# Substitutions in a minibinder against a DUF7674 family protein

The target is a DUF7674 family protein from Flavobacteriaceae.

Target sequence: MEYIGNGTYIPSLAAITEMTKQTAFDFYTSLEKQFPKIKKLQILKGIDLEEDGFENSGIMTKLAEELTQFVLDGELQEAIQFMNNVEEAFNSSEDTVTNYLYTDFLVTIMEQKKKPREYLKSIMGIKTKEHYKNLFSFYREIDV

Starting binder sequence: MSREETLKYIDIFVNNIPIRIEYLIRRLEEAPEDEREDIIEKIEDAIEIYARFVKKALRELAKR

Predicted complex (target, then binder):
């Protein structure tokens, strides 16, 4: 509980934040709001994320592919901004989001051609890079 | 990486890898001919990484 100086007490920001972790829908919606190219993919069309975890696998794969395309198209500031959203998701999202970021998003980045892959690695935030490094130790190390 | 972290990653992948493989198979069925070999490689990689996680889990469980 925090006192806000006008005679009102509210739950602390930490308690509120802990209760309202970022959902997969929140994460994807935030990306669509920030990136017109992501919105054009229509990743949420006809999908019920509450009932079907399967769709998260496809969505995360598509997001990693489009992020790679940002790099290939020379949209490097957009790629950095996108990767910042991923870093924030690792810090504050539900396990569903972070689990599919491991199994589909990061794995898809590992599968990209060396040049865009190395650039994407270079713009990862601290937590994202730590997860990528740990995952890489288990993943097949054959370059394309 | 600690034993606990390793087992946590293995659990995540054991639950999700079959889902990823199913997605990739559906994508393969709909893919243009010039994309199919790349998708097959992704499926093969998913199978291989699954095997590596399971093998590593077995070795971790065998430690005392």
């Amino acid at each position: 509980m925090e006192y806000i100086g006008n005679g009102t007490y509210i739950p602390s920001l930490a308690a509120i934040t802990e209760m309202t972790k970022q959902t997969a829908f929140d994460f994807y919606t935030s990306l669509e709001k920030q990136f017109p190219k992501i919105k054009k993919l229509q990743i949420l069309k006809g999908i019920d994320l509450e009932e079907d975890g399967f769709e998260n696998s496809g969505i995360m794969t598509k997001l990693a592919e489009e992020l790679t395309q940002f790099v290939l198209d020379g949209e490097l500031q957009e790629a950095i901004q996108f990767m910042n959203n991923v870093e924030e998701a690792f810090n504050s999202s539900e396990d569903t989001v972070t689990n599919y970021l491991y199994t589909d998003f990061l794995v898809t980045i590992m599968e990209q051609k060396k040049k865009p892959r190395e650039y994407l690695k270079s713009i990862m935030g601290i937590k994202t890079k730590e997860h990528y490094k740990n995952l890489f130790s288990f993943y097949r190390e054959i370059d394309v | 990486m600690s034993r606990e972290e390793t087992l946590k990653y293995i659990d995540i992948f054991v639950n999700n890898i079959p889902i990823r493989i199913e997605y990739l198979i559906r994508r393969l069925e709909e893919a243009p001919e010039d994309e199919r070999e790349d998708i097959i490689e992704k499926i093969e990689d998913a199978i291989e990484i699954y095997a590596r996680f399971v093998k590593k889990a077995l070795r971790e469980l065998a430690k005392r």

Every structure here is a model, and every verdict on binding is a prediction drawn from scoring the modeled interface, not a measurement.

## Step 1: Glu22Asp

Glu22Asp ranks higher than the starting design and becomes the incumbent. In the binder's first helix, Glu22 rests against the target's Phe54, whereas the shorter aspartate keeps the charge but makes no lasting contact. The contacts do not explain the gain.

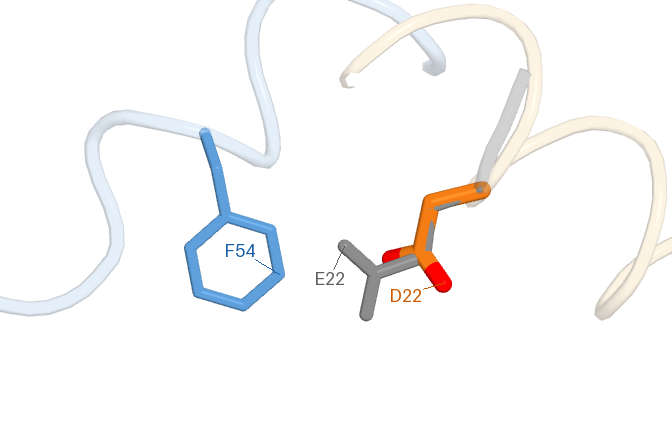
Glu22Asp beside target Phe54, with the old side chain gray, the new one orange and target residues blue, as in all the close-ups. Throughout, dashed lines are the polar contacts of just the one model drawn; the text follows the consensus of the predictions, so the two can differ.

## Step 2: Lys42Thr + Phe53Gln

Lys42Thr + Phe53Gln is predicted to weaken binding and is dropped. Both positions lie in the binder's second helix. Threonine cannot keep the salt bridge from Lys42 to target Glu111. Gln53 stays against target Phe138 and adds a hydrogen bond to the backbone of Ser137, but gives up an aromatic ring. Either loss could be responsible.

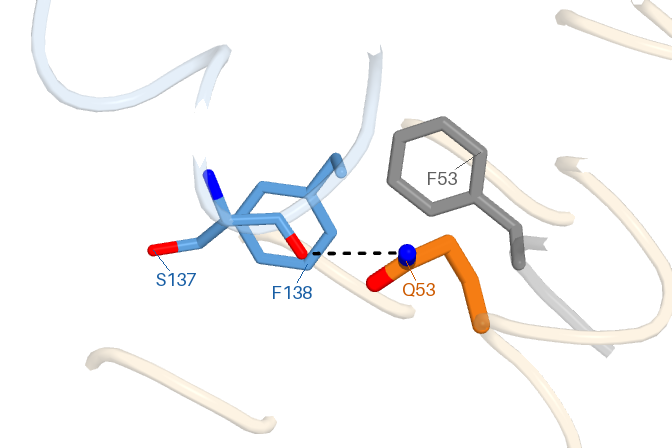
Phe53Gln with target Ser137 and Phe138.

## Step 3: Arg20Lys + Arg27Thr + Arg52Met

With Arg20Lys + Arg27Thr + Arg52Met, the binder is far less likely to bind, by the model, and cannot be placed reliably on the target. In the incumbent, Arg20 hydrogen-bonds to target Thr61 and forms salt bridges with Asp104 and Glu111. Arg27 pairs with target Glu65, and Arg52 with Glu141. Lysine keeps the charge but lacks arginine's broad hydrogen-bonding head, while the other replacements are neutral. Their separate costs are unknown.

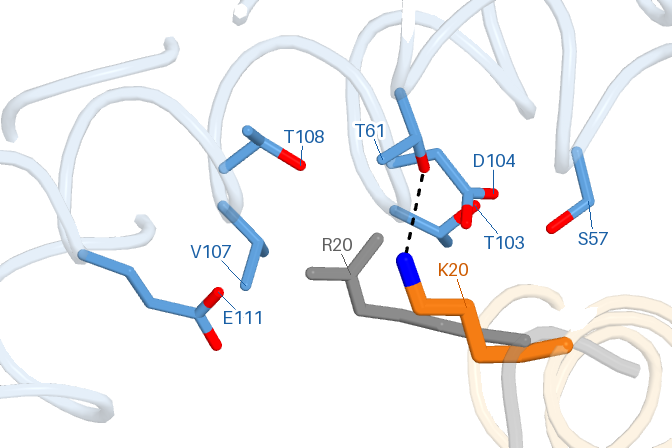
Arg20Lys among target residues including Thr61, Asp104 and Glu111.

## Step 4: Tyr9Phe + Ile19Phe + Lys56Thr

Tyr9Phe + Ile19Phe + Lys56Thr is inferior by the score, so the incumbent stays. In the first helix, Phe9 remains against target Tyr102 and Phe138 but has no hydroxyl to bond with His131, and Phe19 touches Gly53 as well as Phe54. In the second, Thr56 loses the lysine's contact with target Phe138. No one substitution can be blamed.

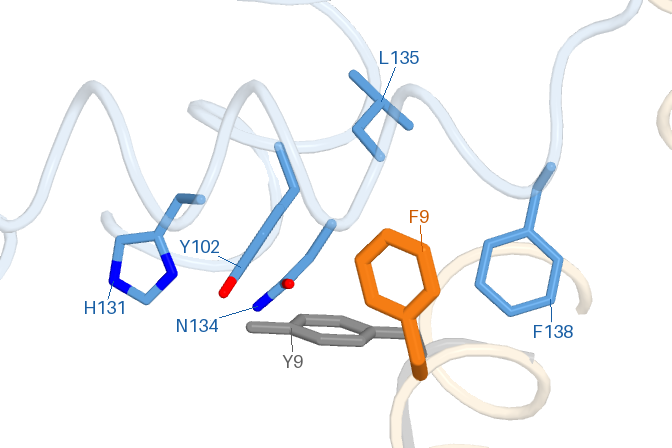
Tyr9Phe with target Tyr102, His131, Asn134, Leu135 and Phe138.

## Step 5: Tyr9Arg

Tyr9Arg ranks lower and is set aside. Arginine hydrogen-bonds to target Tyr102 and still meets Asn134, but the tyrosine's contact with Phe138 and its bond to His131 disappear. A flat ring probably suits this aromatic patch better than a flexible, charged chain.

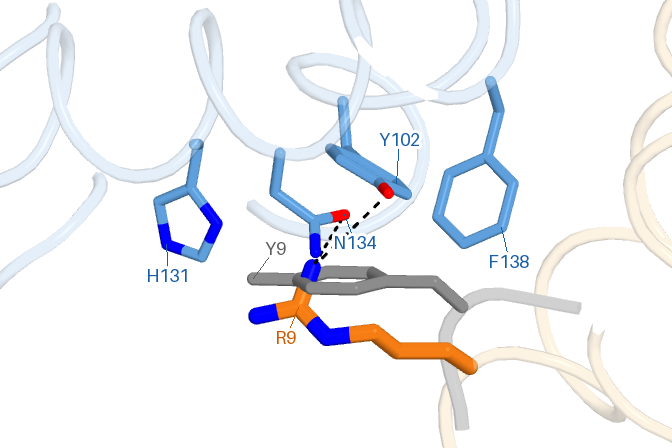
Tyr9Arg with target Tyr102, His131, Asn134 and Phe138.

## Step 6: Ile19His + Tyr23Trp + Ile49Phe

The model rates Ile19His + Tyr23Trp + Ile49Phe less likely to bind than the incumbent. Each new side chain keeps its partners and finds more on the target: His19 hydrogen-bonds to Tyr100, Trp23 reaches Lys62, and Phe49 spreads onto Val107 and Leu135. Binder Thr6, however, leaves target Phe138. The bulkier rings may shift how the helices sit, and wider contact evidently does not guarantee a better fit.

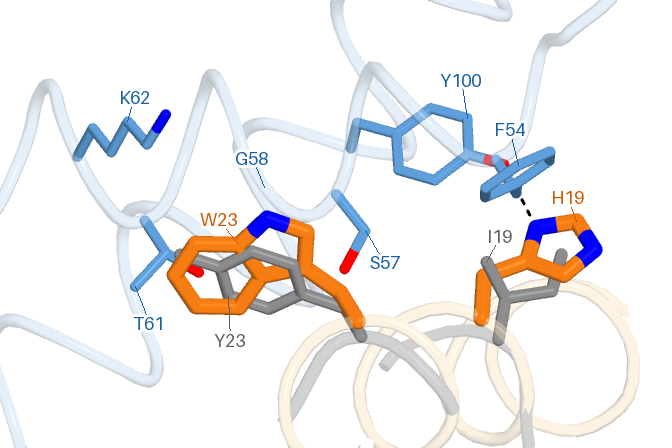
Tyr23Trp and Ile19His with target residues including Phe54, Gly58, Thr61, Lys62 and Tyr100.

## Step 7: Tyr23Lys + Arg52Gln

Tyr23Lys + Arg52Gln ranks far lower, and the model finds no trustworthy arrangement for the complex. The incumbent's Tyr23 covers target Gly58 and Thr61, where glycine leaves room for a ring to lie close to the helix. Lysine is plausibly a poor cover for that surface. Gln52 also gives up the charge that pairs with target Glu141, so the cause is not isolated.

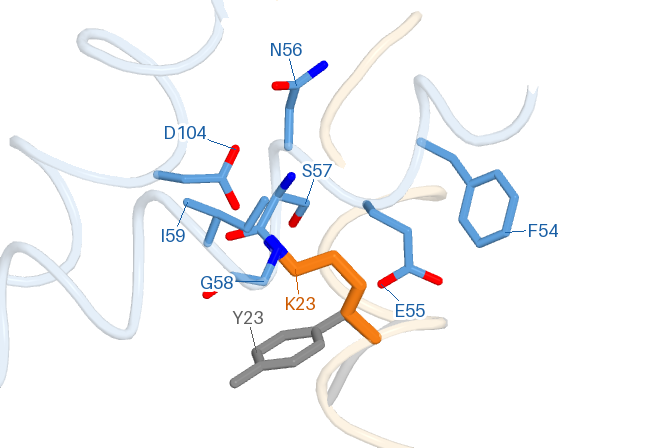
Tyr23Lys, laid onto the earlier design's pose, near target Phe54, Ser57 and Gly58.

## Step 8: Ile12Val + Lys42Arg

Ile12Val + Lys42Arg is predicted to strengthen binding, and both substitutions are carried forward. The smaller Val12 preserves the first helix's contact with target Asn99. Arg42 keeps the lysine's salt bridge to target Glu111 and adds one to Glu65. Its longer reach and forked head offer a reasonable explanation, though the valine may contribute.

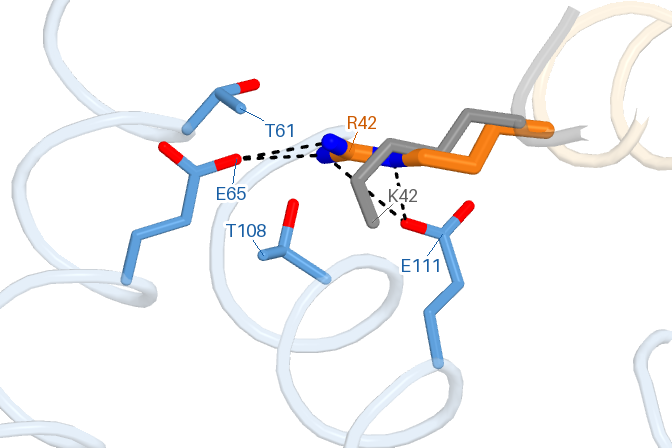
Lys42Arg with target Thr61, Glu65, Thr108 and Glu111.

## Step 9: Arg26Lys + Phe53Arg

By the score, Arg26Lys + Phe53Arg is inferior to the new incumbent. Lys26 lies against target Phe54 much as the arginine does. Arg53 stays on target Phe138 and hydrogen-bonds to its backbone, while binder Lys56 loses touch with that residue. As in step 2, a new backbone bond may be poor compensation for the phenyl ring.

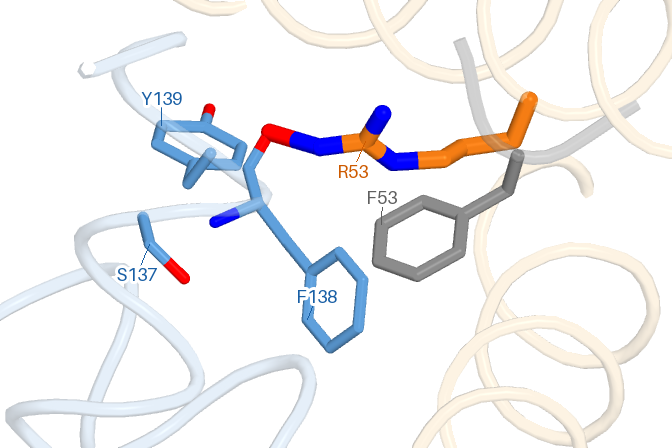
Phe53Arg with target Ser137, Phe138 and Tyr139.

## Step 10: Ile19Leu + Tyr23Phe

Ile19Leu + Tyr23Phe ranks lower and is not kept. Leu19 moves from target Gly53 toward Phe54 and Tyr100. Phe23 still covers target Gly58 and Thr61 but trades Phe54 for Lys62. Binder Arg20 and Arg42 also fit less closely against their acidic partners, suggesting that even conservative changes here can disturb the neighboring charged cluster.

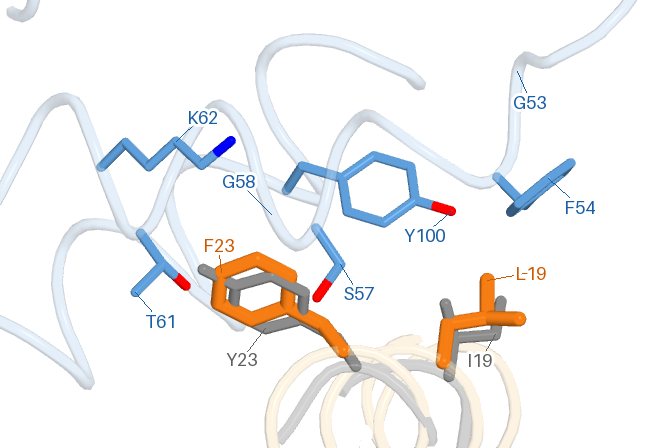
Tyr23Phe and Ile19Leu with target residues including Gly53, Phe54, Gly58, Lys62 and Tyr100.

## Step 11: Lys8Met + Arg52Leu

Lys8Met + Arg52Leu makes the binder far more likely to bind, by the model, and gives a new incumbent. Lys8 has no steady partner, whereas Met8 settles against target Tyr102. Arg52, by now bonded to the backbone of target Phe138, gives way to a leucine that nestles among Phe138, Glu141 and Ile142. Binder Glu48 also reaches Ile142. Both substitutions bring nonpolar side chains to largely nonpolar surfaces, which probably explains the gain, though their shares are unknown.

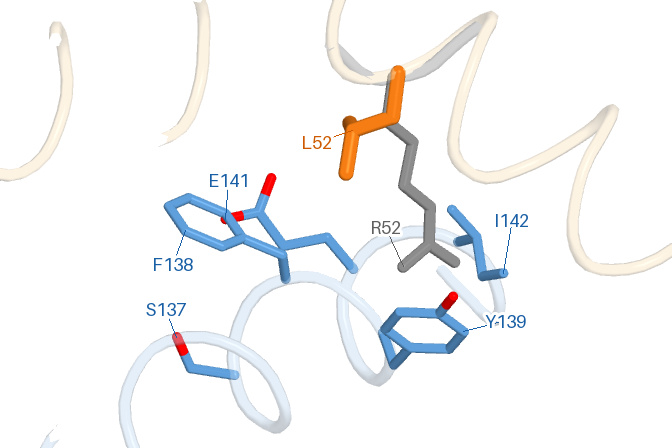
Arg52Leu with target Ser137, Phe138, Tyr139, Glu141 and Ile142.

## Step 12: Arg42Leu + Phe53Gly

Arg42Leu + Phe53Gly is predicted to weaken binding severely, leaving the binder's position uncertain. Leucine cannot form the salt bridges from Arg42 to target Glu65 and Glu111. Glycine offers no side chain to target Phe138 and tends to destabilize helices. The incumbent stands.

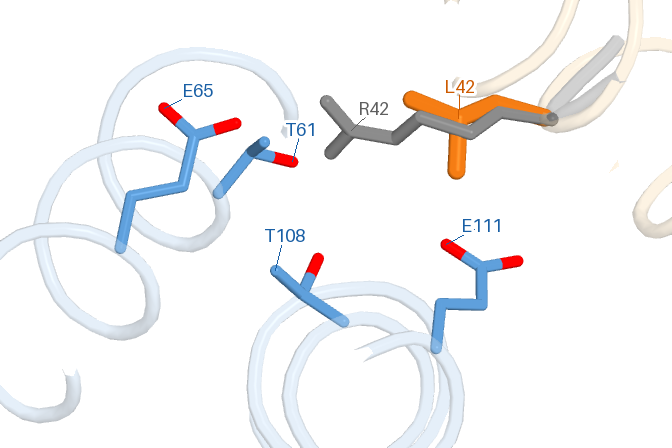
Arg42Leu with target Thr61, Glu65, Thr108 and Glu111.

## Step 13: Arg27Ala + Phe53Tyr + Lys56Glu

Arg27Ala + Phe53Tyr + Lys56Glu ranks far below the incumbent. Ala27 loses the salt bridge to target Glu65, and Glu56 loses the one to Glu141. Tyr53 still meets target Phe138, but binder Tyr9, Glu48 and Leu52 each shed a contact nearby. Lost charge pairing and looser packing could both contribute.

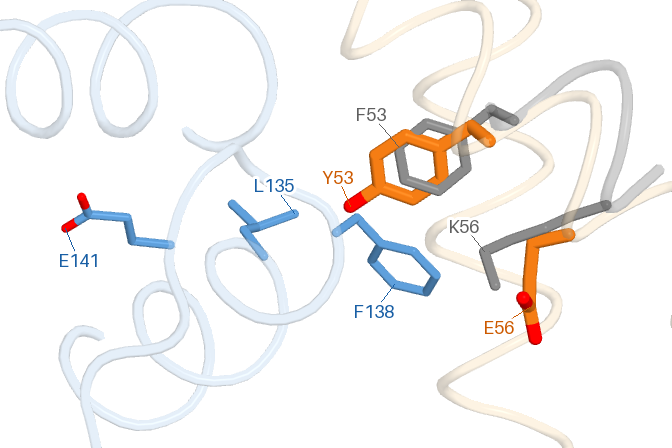
Lys56Glu and Phe53Tyr with target Leu135, Phe138 and Glu141.

## Step 14: Arg20Asn + Leu52Thr

Arg20Asn + Leu52Thr is far inferior by the score and yields no dependable model of the complex. Asparagine is short and neutral, so it cannot reproduce the links from Arg20 to target Thr61, Asp104 and Glu111. Threonine offers less nonpolar surface than Leu52 to target Phe138 and Ile142. Either could account for the drop.

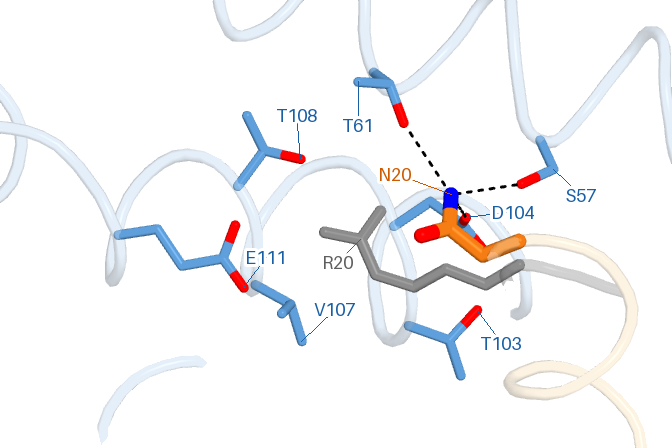
Arg20Asn among target residues including Thr61, Asp104 and Glu111.

## Step 15: Met1Phe + Asp45Gln + Phe53Met

The model finds Met1Phe + Asp45Gln + Phe53Met far less likely to bind. Phe1, at the binder's loose N-terminus, keeps target Asn134 and Phe138. Gln45 removes a negative charge near target Glu111 and touches Tyr139, while Met53 remains on Phe138. Farther off, binder Ile19 and Tyr23 lose target Gly53 and Phe54, respectively. These modest shifts do not clearly explain so large a fall.

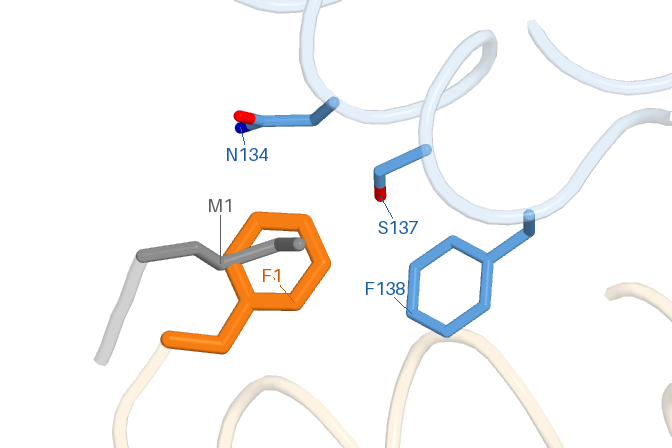
Met1Phe with target Asn134, Ser137 and Phe138.

## Step 16: Phe53Leu

Phe53Leu alone ranks far lower, so phenylalanine stays. Leucine still touches target Phe138, but binder Met8 loses target Tyr102, Tyr9 loses Leu135, and Glu48 loses Ile142. Hydrophobicity is apparently not enough: the particular shape of phenylalanine may help seat both helices. This makes position 53 a plausible contributor to the earlier losses involving it.

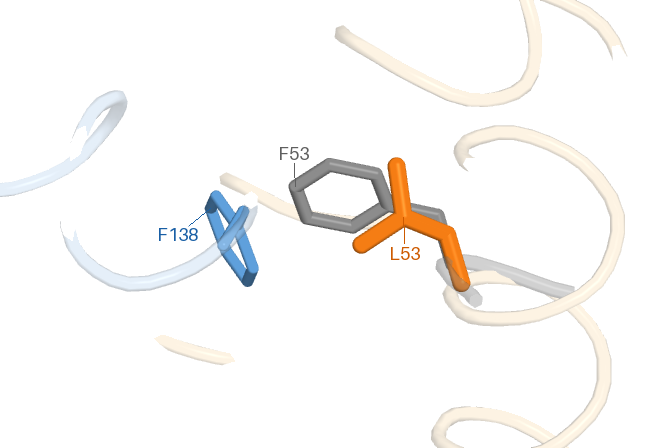
Phe53Leu beside target Phe138.

## Step 17: Glu41Arg + Asp45Ile + Ile49Leu

Glu41Arg + Asp45Ile + Ile49Leu is superior by the score, and all are carried forward. Along the second helix, Arg41 replaces a glutamate with no steady partner and hydrogen-bonds to the backbone of target Glu111. Ile45 removes the like charge near Glu111 and lies against target Tyr139 and Val144. Leu49 exchanges target Phe138 for Val107 while keeping Tyr139 and Ile142. Less repulsion and more nonpolar cover probably act together.

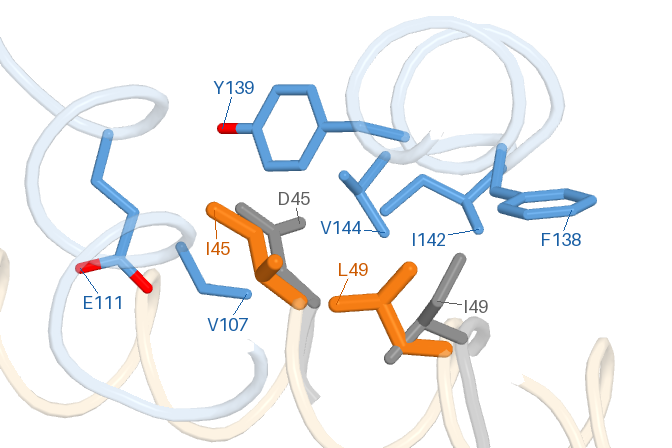
Ile49Leu and Asp45Ile with target Val107, Glu111, Phe138, Tyr139, Ile142 and Val144.

## Step 18: Glu5Ile + Tyr9Phe

Glu5Ile + Tyr9Phe ranks about level with the incumbent and is not adopted. Ile5 removes a like charge near target Glu130 but only grazes Asn134. Phe9 keeps the ring contacts while losing hydrogen bonds to target His131 and Asn134. The hydroxyl may matter little, or the two effects may cancel.

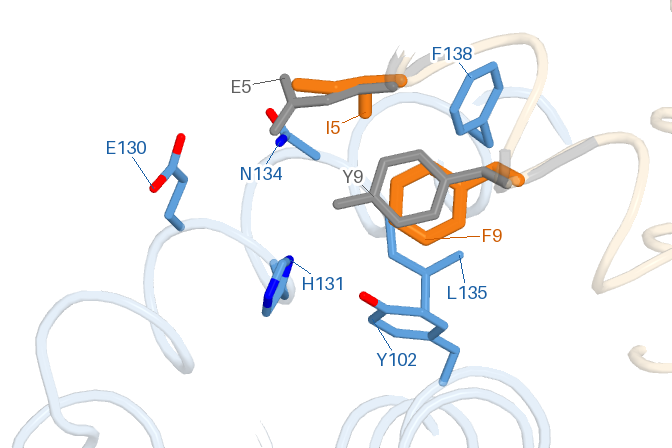
Tyr9Phe and Glu5Ile with target residues including Tyr102, Glu130, His131 and Asn134.

## Step 19: Lys56Glu

Lys56Glu leaves predicted binding essentially unchanged, and the incumbent is retained. Glutamate still rests against target Phe138 but loses the salt bridge to Glu141. That bridge appears dispensable, which suggests that the large loss in step 13 owes more to Arg27Ala or Phe53Tyr.

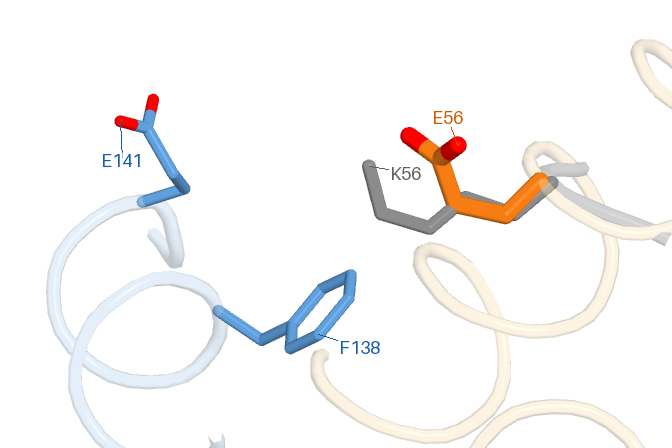
Lys56Glu with target Phe138 and Glu141.

## The final design

The best design is the incumbent from step 17, which ranks far above the start and has a confidently predicted interface. It carries Lys8Met + Ile12Val + Glu22Asp + Glu41Arg + Lys42Arg + Asp45Ile + Ile49Leu + Arg52Leu.

Final binder sequence: MSREETLMYIDVFVNNIPIRIDYLIRRLEEAPEDEREDIIRRIEIAIELYALFVKKALRELAKR

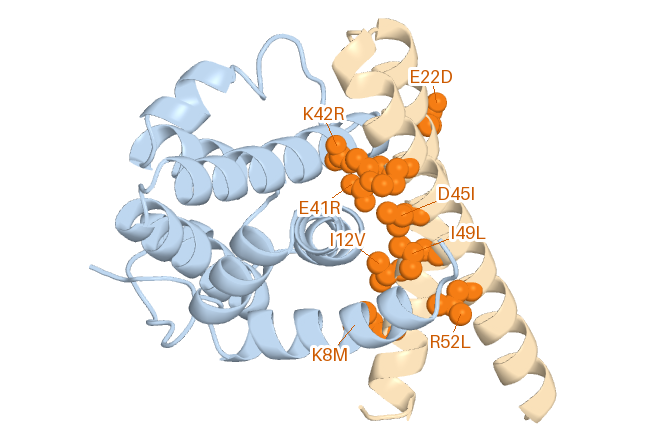
The final complex, with the target pale blue, the binder pale orange and side chains that differ from the start as orange spheres.

## What this target wants from a binder

The predictions favor close nonpolar cover of the target's Tyr102 and its C-terminal stretch from Leu135 to Val144. Single substitutions give the firmest evidence, supporting phenylalanine over leucine at binder position 53 and tyrosine over arginine at 9. Grouped substitutions support methionine at 8, isoleucine at 45, and leucine at 49 and 52. Binder Phe13 and Asn16 also sit in the interface, against target Thr103, but are untested.

Opposite the target's acidic Glu65, Asp104 and Glu111, the predictions favor arginines at binder positions 20, 27 and 42, with another at 41 reaching the backbone. Near target Phe54 and Gly58, they favor Asp22 and keeping Ile19 and Tyr23, while position 56 tolerates either charge.

The models argue against replacing Phe53, stripping out the central arginines or placing acidic side chains near target Glu111, although the last two lessons rest on combined changes. They also caution against choosing a side chain simply because it touches more of the target.